Editing a minibinder against a Persicobacter acetyltransferase

The starting design was a 94-residue minibinder that laid a four-stranded sheet and its loops against helices and loops of the target, a GNAT family acetyltransferase from Persicobacter.

Target: MSWDFALKHYQELSKEELFDLAKLRIDVFIVEQHCPYPDLEELDQNCHHFLGKNKDQLGLYARLIATENPAIKKLGRIIVSPEFRPQKVGKLLMTEALQATKSAFPETEQIVISAQQAIVSFYQSVGFIPEGDIYLEDRIPHIKMVYSY

Starting design: NEERQELLKSVAWEAEDEDGNEVFVFLVLAVVEDGDDRYYTLYLVILSDNLFLLEIRRIDDRDEMLEVLEEYADDLEEHDPEGFELMMNAVRFQ

The two are predicted to dock like this:
């Protein structure tokens, strides 16, 4: 399976890429997760988007957001397209996103996620460590998890 | 909540609103399982071309689904005729 990866600021996205990532986020977050609110927001215009394509088809996605501390970045909206889920490429997505982030932003020391509690063990297998207390986000239990380079 | 949804088909295209502004339109057909009940639902989502949400509708009524699909029939046929056929058949014969 051959994947092409890119980390692009919103301003670097082609119209086709913008359309494709919007479709992927709608298909997953609105439908599968019953999100009653818009998944897409103004922040998406001021962040980086990590794209994984298989034969020009977008199948892996994450959003990278800067924080006030340049050593810390946030990763969210982590998606494996339903078509590619049987291939168990979730670890590939995370590994490549972490590597692309470090390459693009060498000052980065930590990546932070807000992980659904039900899938904490997956992020632990990638090298994330839970920190702090469980909290609710849209009535679903979450916990902060941190990856250190 | 024990309701579960599974994506059956999603069709999306670029369009213009009434004022000529470019938008992205999404019609998403899902299968809902809620206890012993199993049925289709249709989502209409419209985004501005810079990704602001302009409209989101969940449509559970069969006749309303057909009306929305017919409203967008020309766009569906142009952009994904197989997806259009699948959606129409699923909704008509559920």
């Amino acid at each position: 399976m051959s994947w092409d990866f890119a980390l692009k600021h919103y301003q670097e996205l082609s119209k086709e890429e913008l359309f494709d990532l919007a479709k992927l986020r709608i298909d997953v977050f609105i439908v599968e997760q019953h999100c009653p609110y818009p998944d897409l927001e103004e922040l998406d215009q001021n962040c980086h988007h990590f794209l994984g394509k298989n034969k020009d088809q977008l199948g892996l996605y994450a959003r990278l957001i800067a924080t006030e501390n340049p050593a810390i970045k946030k990763l969210g909206r982590i998606i494996v397209s339903p078509e590619f889920r049987p291939q168990k490429v979730g670890k590939l997505l995370m590994t490549e996103a972490l590597q692309a982030t470090k390459s693009a932003f060498p000052e980065t020391e930590q990546i932070v996620i807000s992980a659904q509690q039900a899938i904490v063990s997956f992020y632990q297998s990638v090298g994330f460590i839970p920190e702090g207390d469980i909290y609710l986000e849209d009535r679903i239990p979450h916990i902060k998890m941190v990856y250190s380079y | 909540n024990e309701e579960r949804q599974e994506l059956l088909k999603s069709v999306a295209w670029e369009a213009e609103d009434e004022d000529g502004n470019e938008v992205f339109v999404f019609l998403v057909l899902a299968v809902v399982e809620d206890g012993d009940d199993r049925y289709y639902t249709l989502y209409l989502v419209i985004l501005s071309d810079n990704l602001f949400l302009l409209e989101i509708r969940r449509i559970d009524d069969r006749d309303e689904m057909l009306e929305v699909l017919e409203e967008y029939a020309d766009d569906l046929e142009e952009h994904d005729p197989e997806g259009f056929e699948l959606m129409m058949n699923a909704v008509r014969f559920q």

The binder's first two strands met the target helix running from K15 to V31. Its third and fourth strands also touched that helix, while the loop between them reached target L18, P38 and Q45. All structures and binding outcomes here were computational predictions, and none was measured.

The first mutant carried I56Y, on the fourth strand, where isoleucine had rested against target I30. Predicted affinity rose. The tyrosine lay along target P36, Y37 and P38 and hydrogen-bonded to the P36 backbone, although binder V45 and L47 lost their packing on target I26. A ring with a polar tip probably suited this loop, which offered both flat proline surfaces and exposed backbone. The edit was kept.

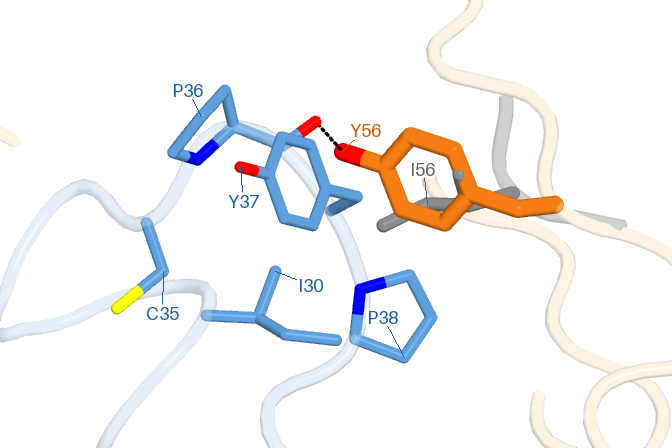
I56Y beside target I30 and P36 to P38, with the old side chain gray, the new one orange and target residues blue. The close-ups each come from a single predicted structure, whose polar contacts are dashed; some don't hold up in repeat predictions, and the text doesn't count them.

Next came R4A with F26N. Binder R4, on the first strand, had only grazed target H34, while F26, on the second, had covered target F19, A22, K23 and I26. Predicted affinity fell sharply, and no reliable bound arrangement emerged. Replacing a broad hydrophobic ring with a small amide seemed the likelier cause, though the edits were not separated.

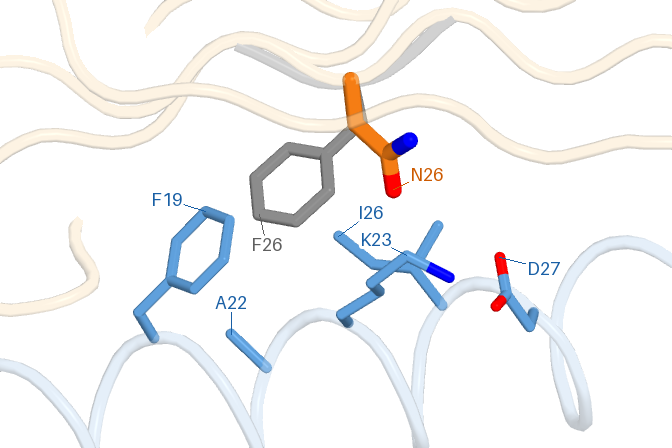
F26N, overlaid on the earlier design's pose, with target F19, A22, K23 and I26.

E6D shortened a first-strand glutamate that brushed target V31. It was predicted to be harmless, but brought no gain. Aspartate kept the charge and the same faint contact, so little had changed at the interface.

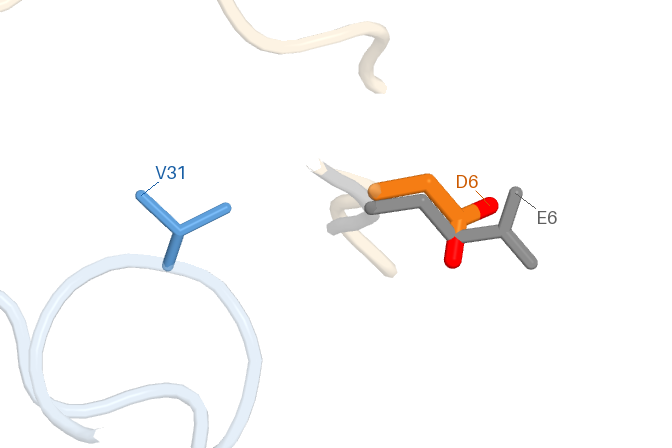
E6D near target V31.

L53R put a charge in place of a loop leucine that sat on target P38. Predicted affinity held steady. Arginine found no lasting partner, but new packing appeared between binder Y43, V45 and Y56 and target V31, I26 and I30, respectively, which may have offset the loss.

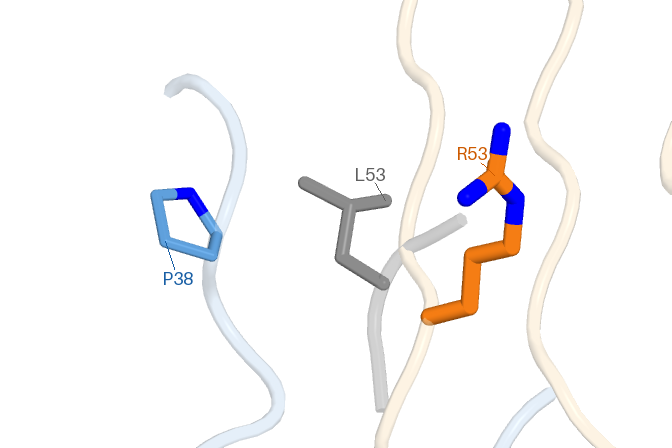
L53R near target P38.

S10Y was paired with L47V. The first-strand serine had hydrogen-bonded to target D27, and the third-strand leucine had lightly touched target A22, I26 and L40. The modelled interaction got much weaker, with no dependable pose. Tyrosine may have been too bulky for the serine's place, or valine too short to fill the leucine's.

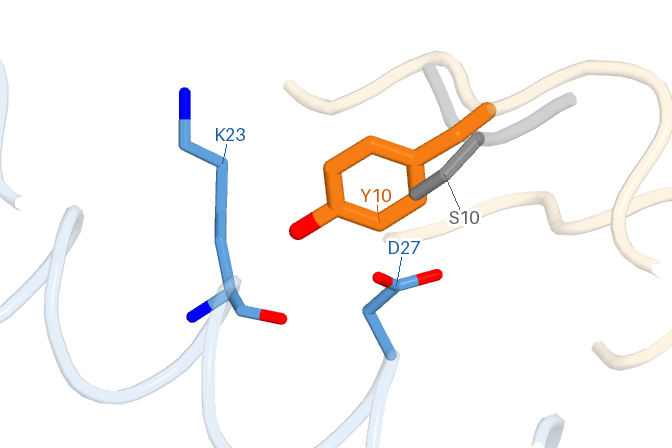
S10Y beside target K23 and D27.

R4F swapped the arginine at the edge of target H34 for an aromatic ring. Predicted affinity was about the same as for the best design so far. Phenylalanine made no consistent target contact, suggesting that this side chain mattered little. Binder Y56 also lost its hydrogen bond and its contact with target P38, and the contacts did not explain why that cost nothing.

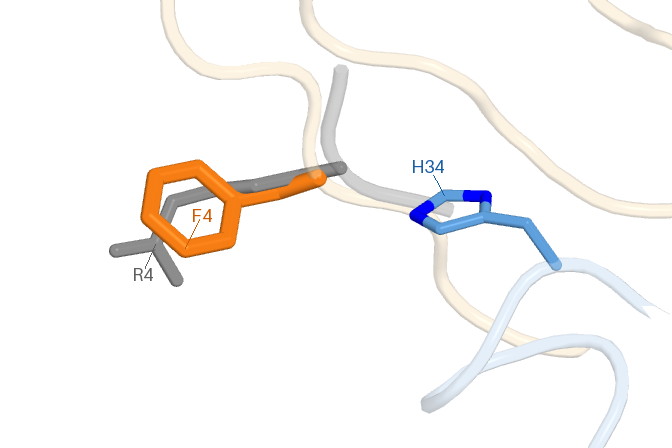
R4F near target H34.

Another mutant combined L47A and L53F, changing the leucine that skimmed target A22, I26 and L40 and the one on target P38. The pair was predicted to weaken binding greatly, and the binder could not be placed with confidence. Both mutants that shrank L47 had fared badly, hinting that its bulk supported the interface or the binder's own fold, but each carried a second edit.

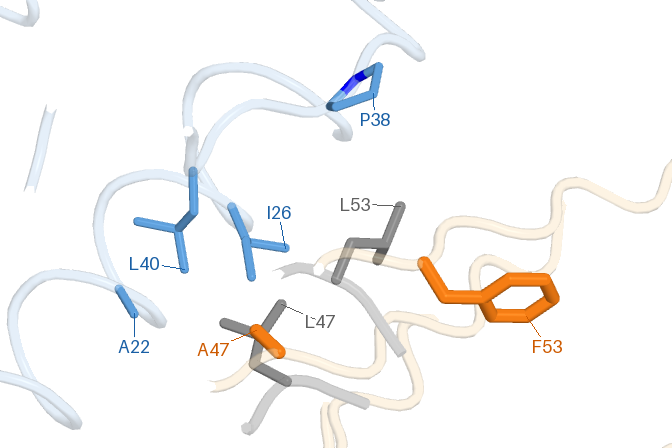
L47A and L53F with target A22, I26, P38 and L40.

E22M and L51Q were tried together. Binder E22, on the second strand, had formed a salt bridge with target K15, and L51, in the loop, had leaned on target L18. Predicted affinity was far lower, and the pose was uncertain. Methionine could not preserve the charge pair, and glutamine brought an amide to a hydrophobic contact, so either could have contributed.

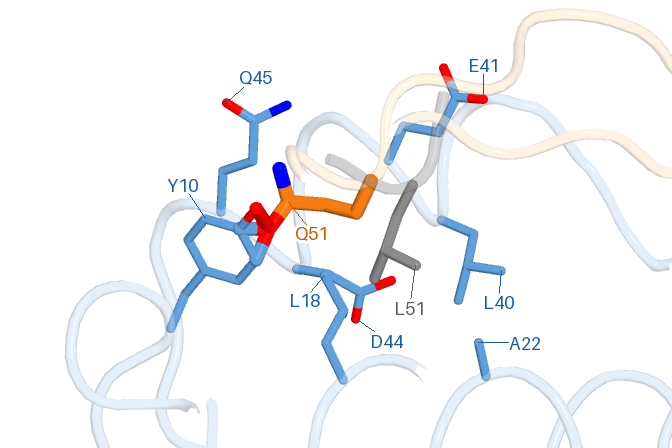
L51Q among target Y10, L18, A22, L40 and Q45.

E14M replaced a first-strand glutamate that both lay against target K15 and formed a salt bridge with it. This was predicted to strengthen binding. Methionine stayed against K15 and reached target F19 as well. Its flexible, nonpolar chain probably fitted the lysine's hydrocarbon stem and the neighbouring ring, while binder E22 remained available to pair with the charge. It joined I56Y in the best design so far.

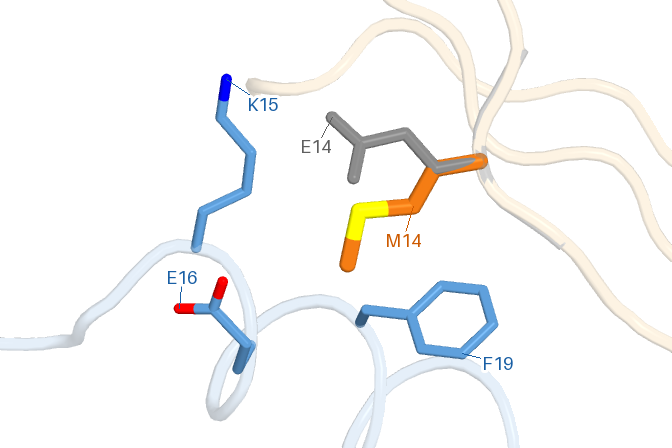
E14M beside target K15, E16 and F19.

F26V and V28N both altered the second strand, where phenylalanine had spanned target F19, A22, K23 and I26 and valine had touched target V31. They were predicted to be very harmful, leaving no convincing bound model. Both removed hydrophobic surface facing the helix. As with F26N, loss of the ring was a plausible cause, but was not isolated.

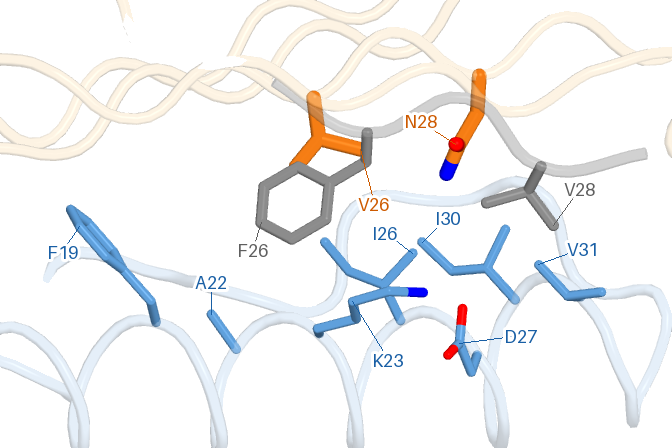
F26V and V28N along target F19, A22, K23, I26 and V31.

L7E changed a first-strand leucine that lay against target D27 and V31. Predicted affinity fell. The glutamate lost V31 and put its negative charge close to that of D27, so repulsion and lost hydrophobic contact were the likely reasons. A new contact between binder D49 and target K15 did not make up the difference.

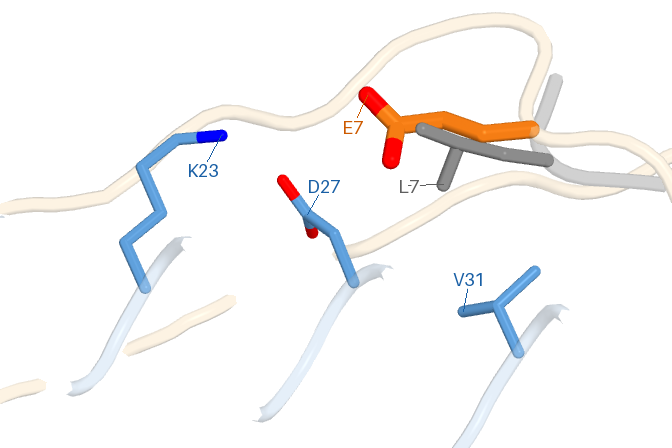
L7E beside target K23, D27 and V31.

M14F came with F24Y. The methionine had touched target K15 and F19, and the second-strand phenylalanine had touched both of those and L18. Predicted affinity was much lower. Both new rings still met K15 and F19, and binder E3 gained a backbone hydrogen bond to target H34, but the tyrosine no longer reached L18. Its hydroxyl may have been unwelcome in that nonpolar patch, or the two rings may have crowded each other.

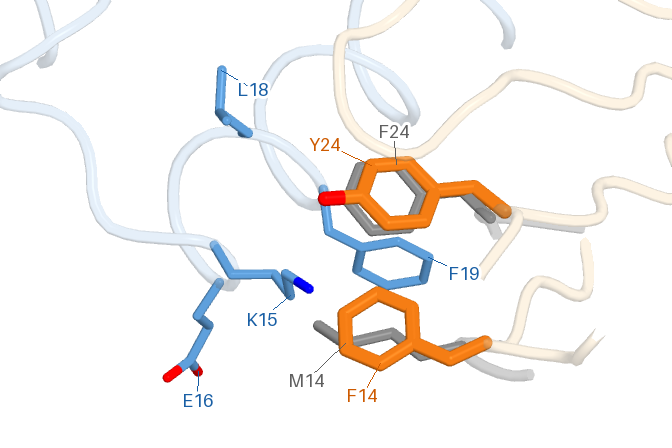
M14F and F24Y with target K15, E16, L18 and F19.

R4H and N50S changed the arginine bordering target H34 and a loop asparagine with a backbone hydrogen bond to target Q45. The modelled interaction was essentially unchanged. Histidine had no stable contact, and serine only skimmed target Y10, E41 and Q45. Binder A30 gained contact with target V31, perhaps compensating for the lost bond.

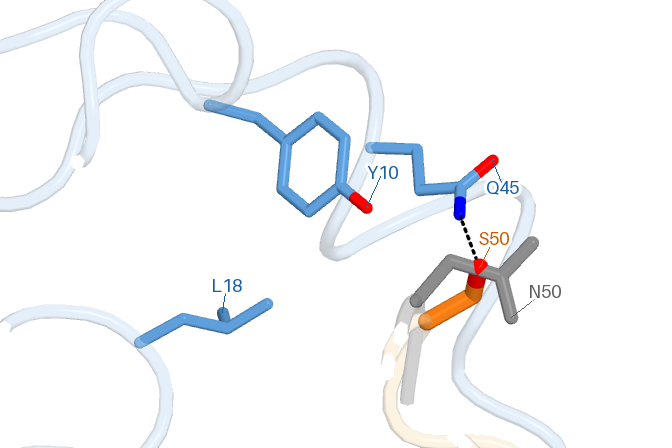
N50S near target Y10, L18 and Q45.

L53M revisited the leucine on target P38. Predicted affinity neither rose nor fell appreciably. Methionine kept that contact, and binder E3 again made a backbone hydrogen bond to target H34. Since arginine had also been tolerated, this position seemed fairly permissive.

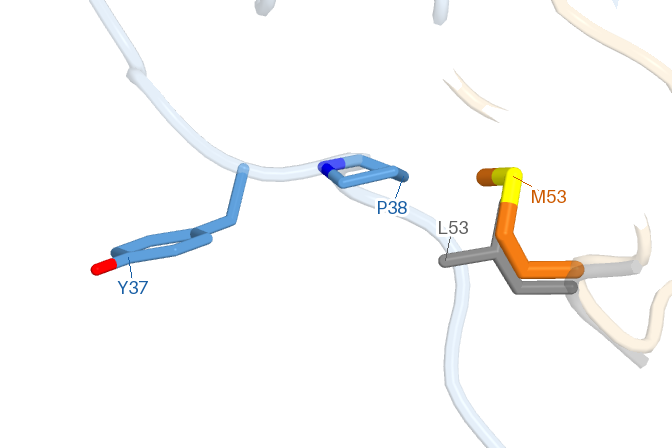
L53M beside target Y37 and P38.

V45Q and F52Y added polar groups at a third-strand valine on target I26 and a loop phenylalanine on target E42 and Q45. Predicted affinity dropped steeply, and no trustworthy pose was found. Burying glutamine against isoleucine could have been costly, though the tyrosine's new hydroxyl could not be ruled out.

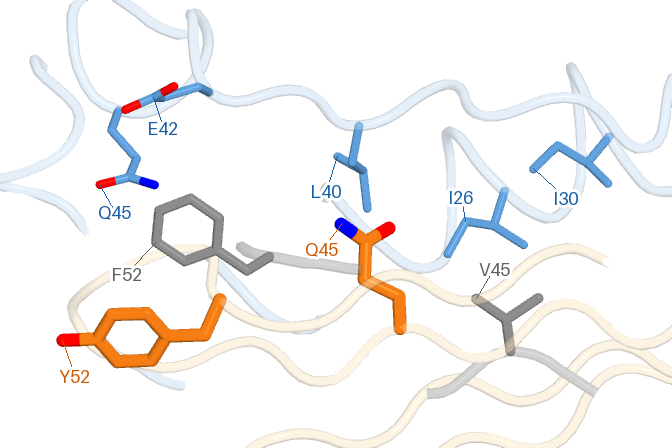
V45Q and F52Y with target I26, I30, L40, E42 and Q45.

N50K and L51G changed adjacent loop residues, the asparagine bonded to target Q45 and the leucine on target L18. The modelled interaction got stronger. The lysine made backbone hydrogen bonds to both target Y10 and Q45, while glycine only grazed target L18 and L40. Elsewhere, binder E3 bonded to target H34, and binder A30 and Y56 gained packing on target V31 and Y37, respectively. Glycine may have let the loop settle into a better shape, but neither edit could be credited alone. Both were kept, and their result suggested that losing leucine was not enough to explain the earlier E22M and L51Q outcome.

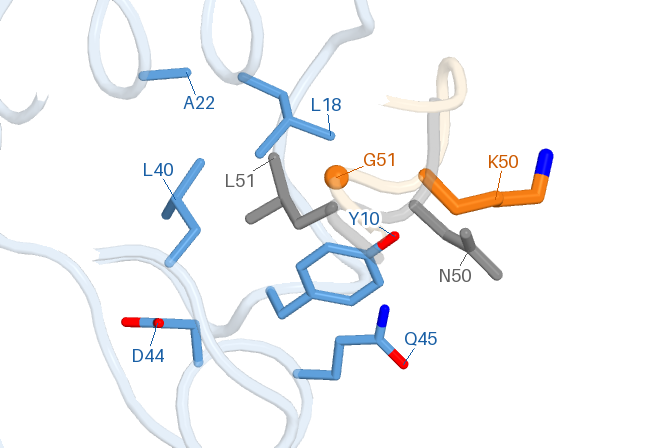
N50K and L51G among target Y10, L18, L40 and Q45.

The best design overall carried I56Y, E14M, N50K and L51G. Its predicted affinity was far higher than that of the starting design, and its interface was modelled with confidence.

Final design: NEERQELLKSVAWMAEDEDGNEVFVFLVLAVVEDGDDRYYTLYLVILSDKGFLLEYRRIDDRDEMLEVLEEYADDLEEHDPEGFELMMNAVRFQ

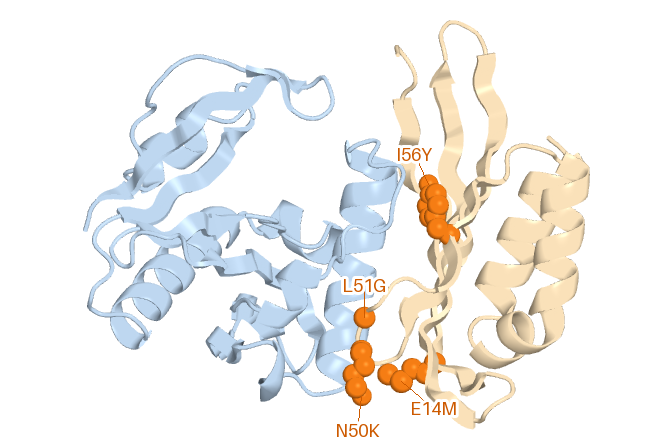
The final complex, with the target pale blue, the binder pale orange and the changed side chains as orange spheres.

For this target, the predictions favored hydrophobic coverage of the helix, with polar contacts around it. Single edits gave the clearest evidence: methionine at binder position 14 against target K15 and F19, tyrosine at 56 along the target's P36 to P38 loop, and leucine rather than an acid at 7, beside target D27 and V31. Lysine and glycine at binder positions 50 and 51 were favored as a pair, near target Y10 and Q45.

With less certainty, because the edits came in pairs, the predictions favored keeping binder F24 and F26 on the patch around target F19, with nonpolar V28, V45 and L47 alongside and F52 on target Q45. The same went for the hydrogen bond from binder S10 to target D27 and the salt bridge from binder E22 to target K15. Binder positions 4, 6 and 53 tolerated single edits without gain. The changes to avoid were adding negative charge beside target D27 and, probably, shrinking the central hydrophobic side chains or making them polar.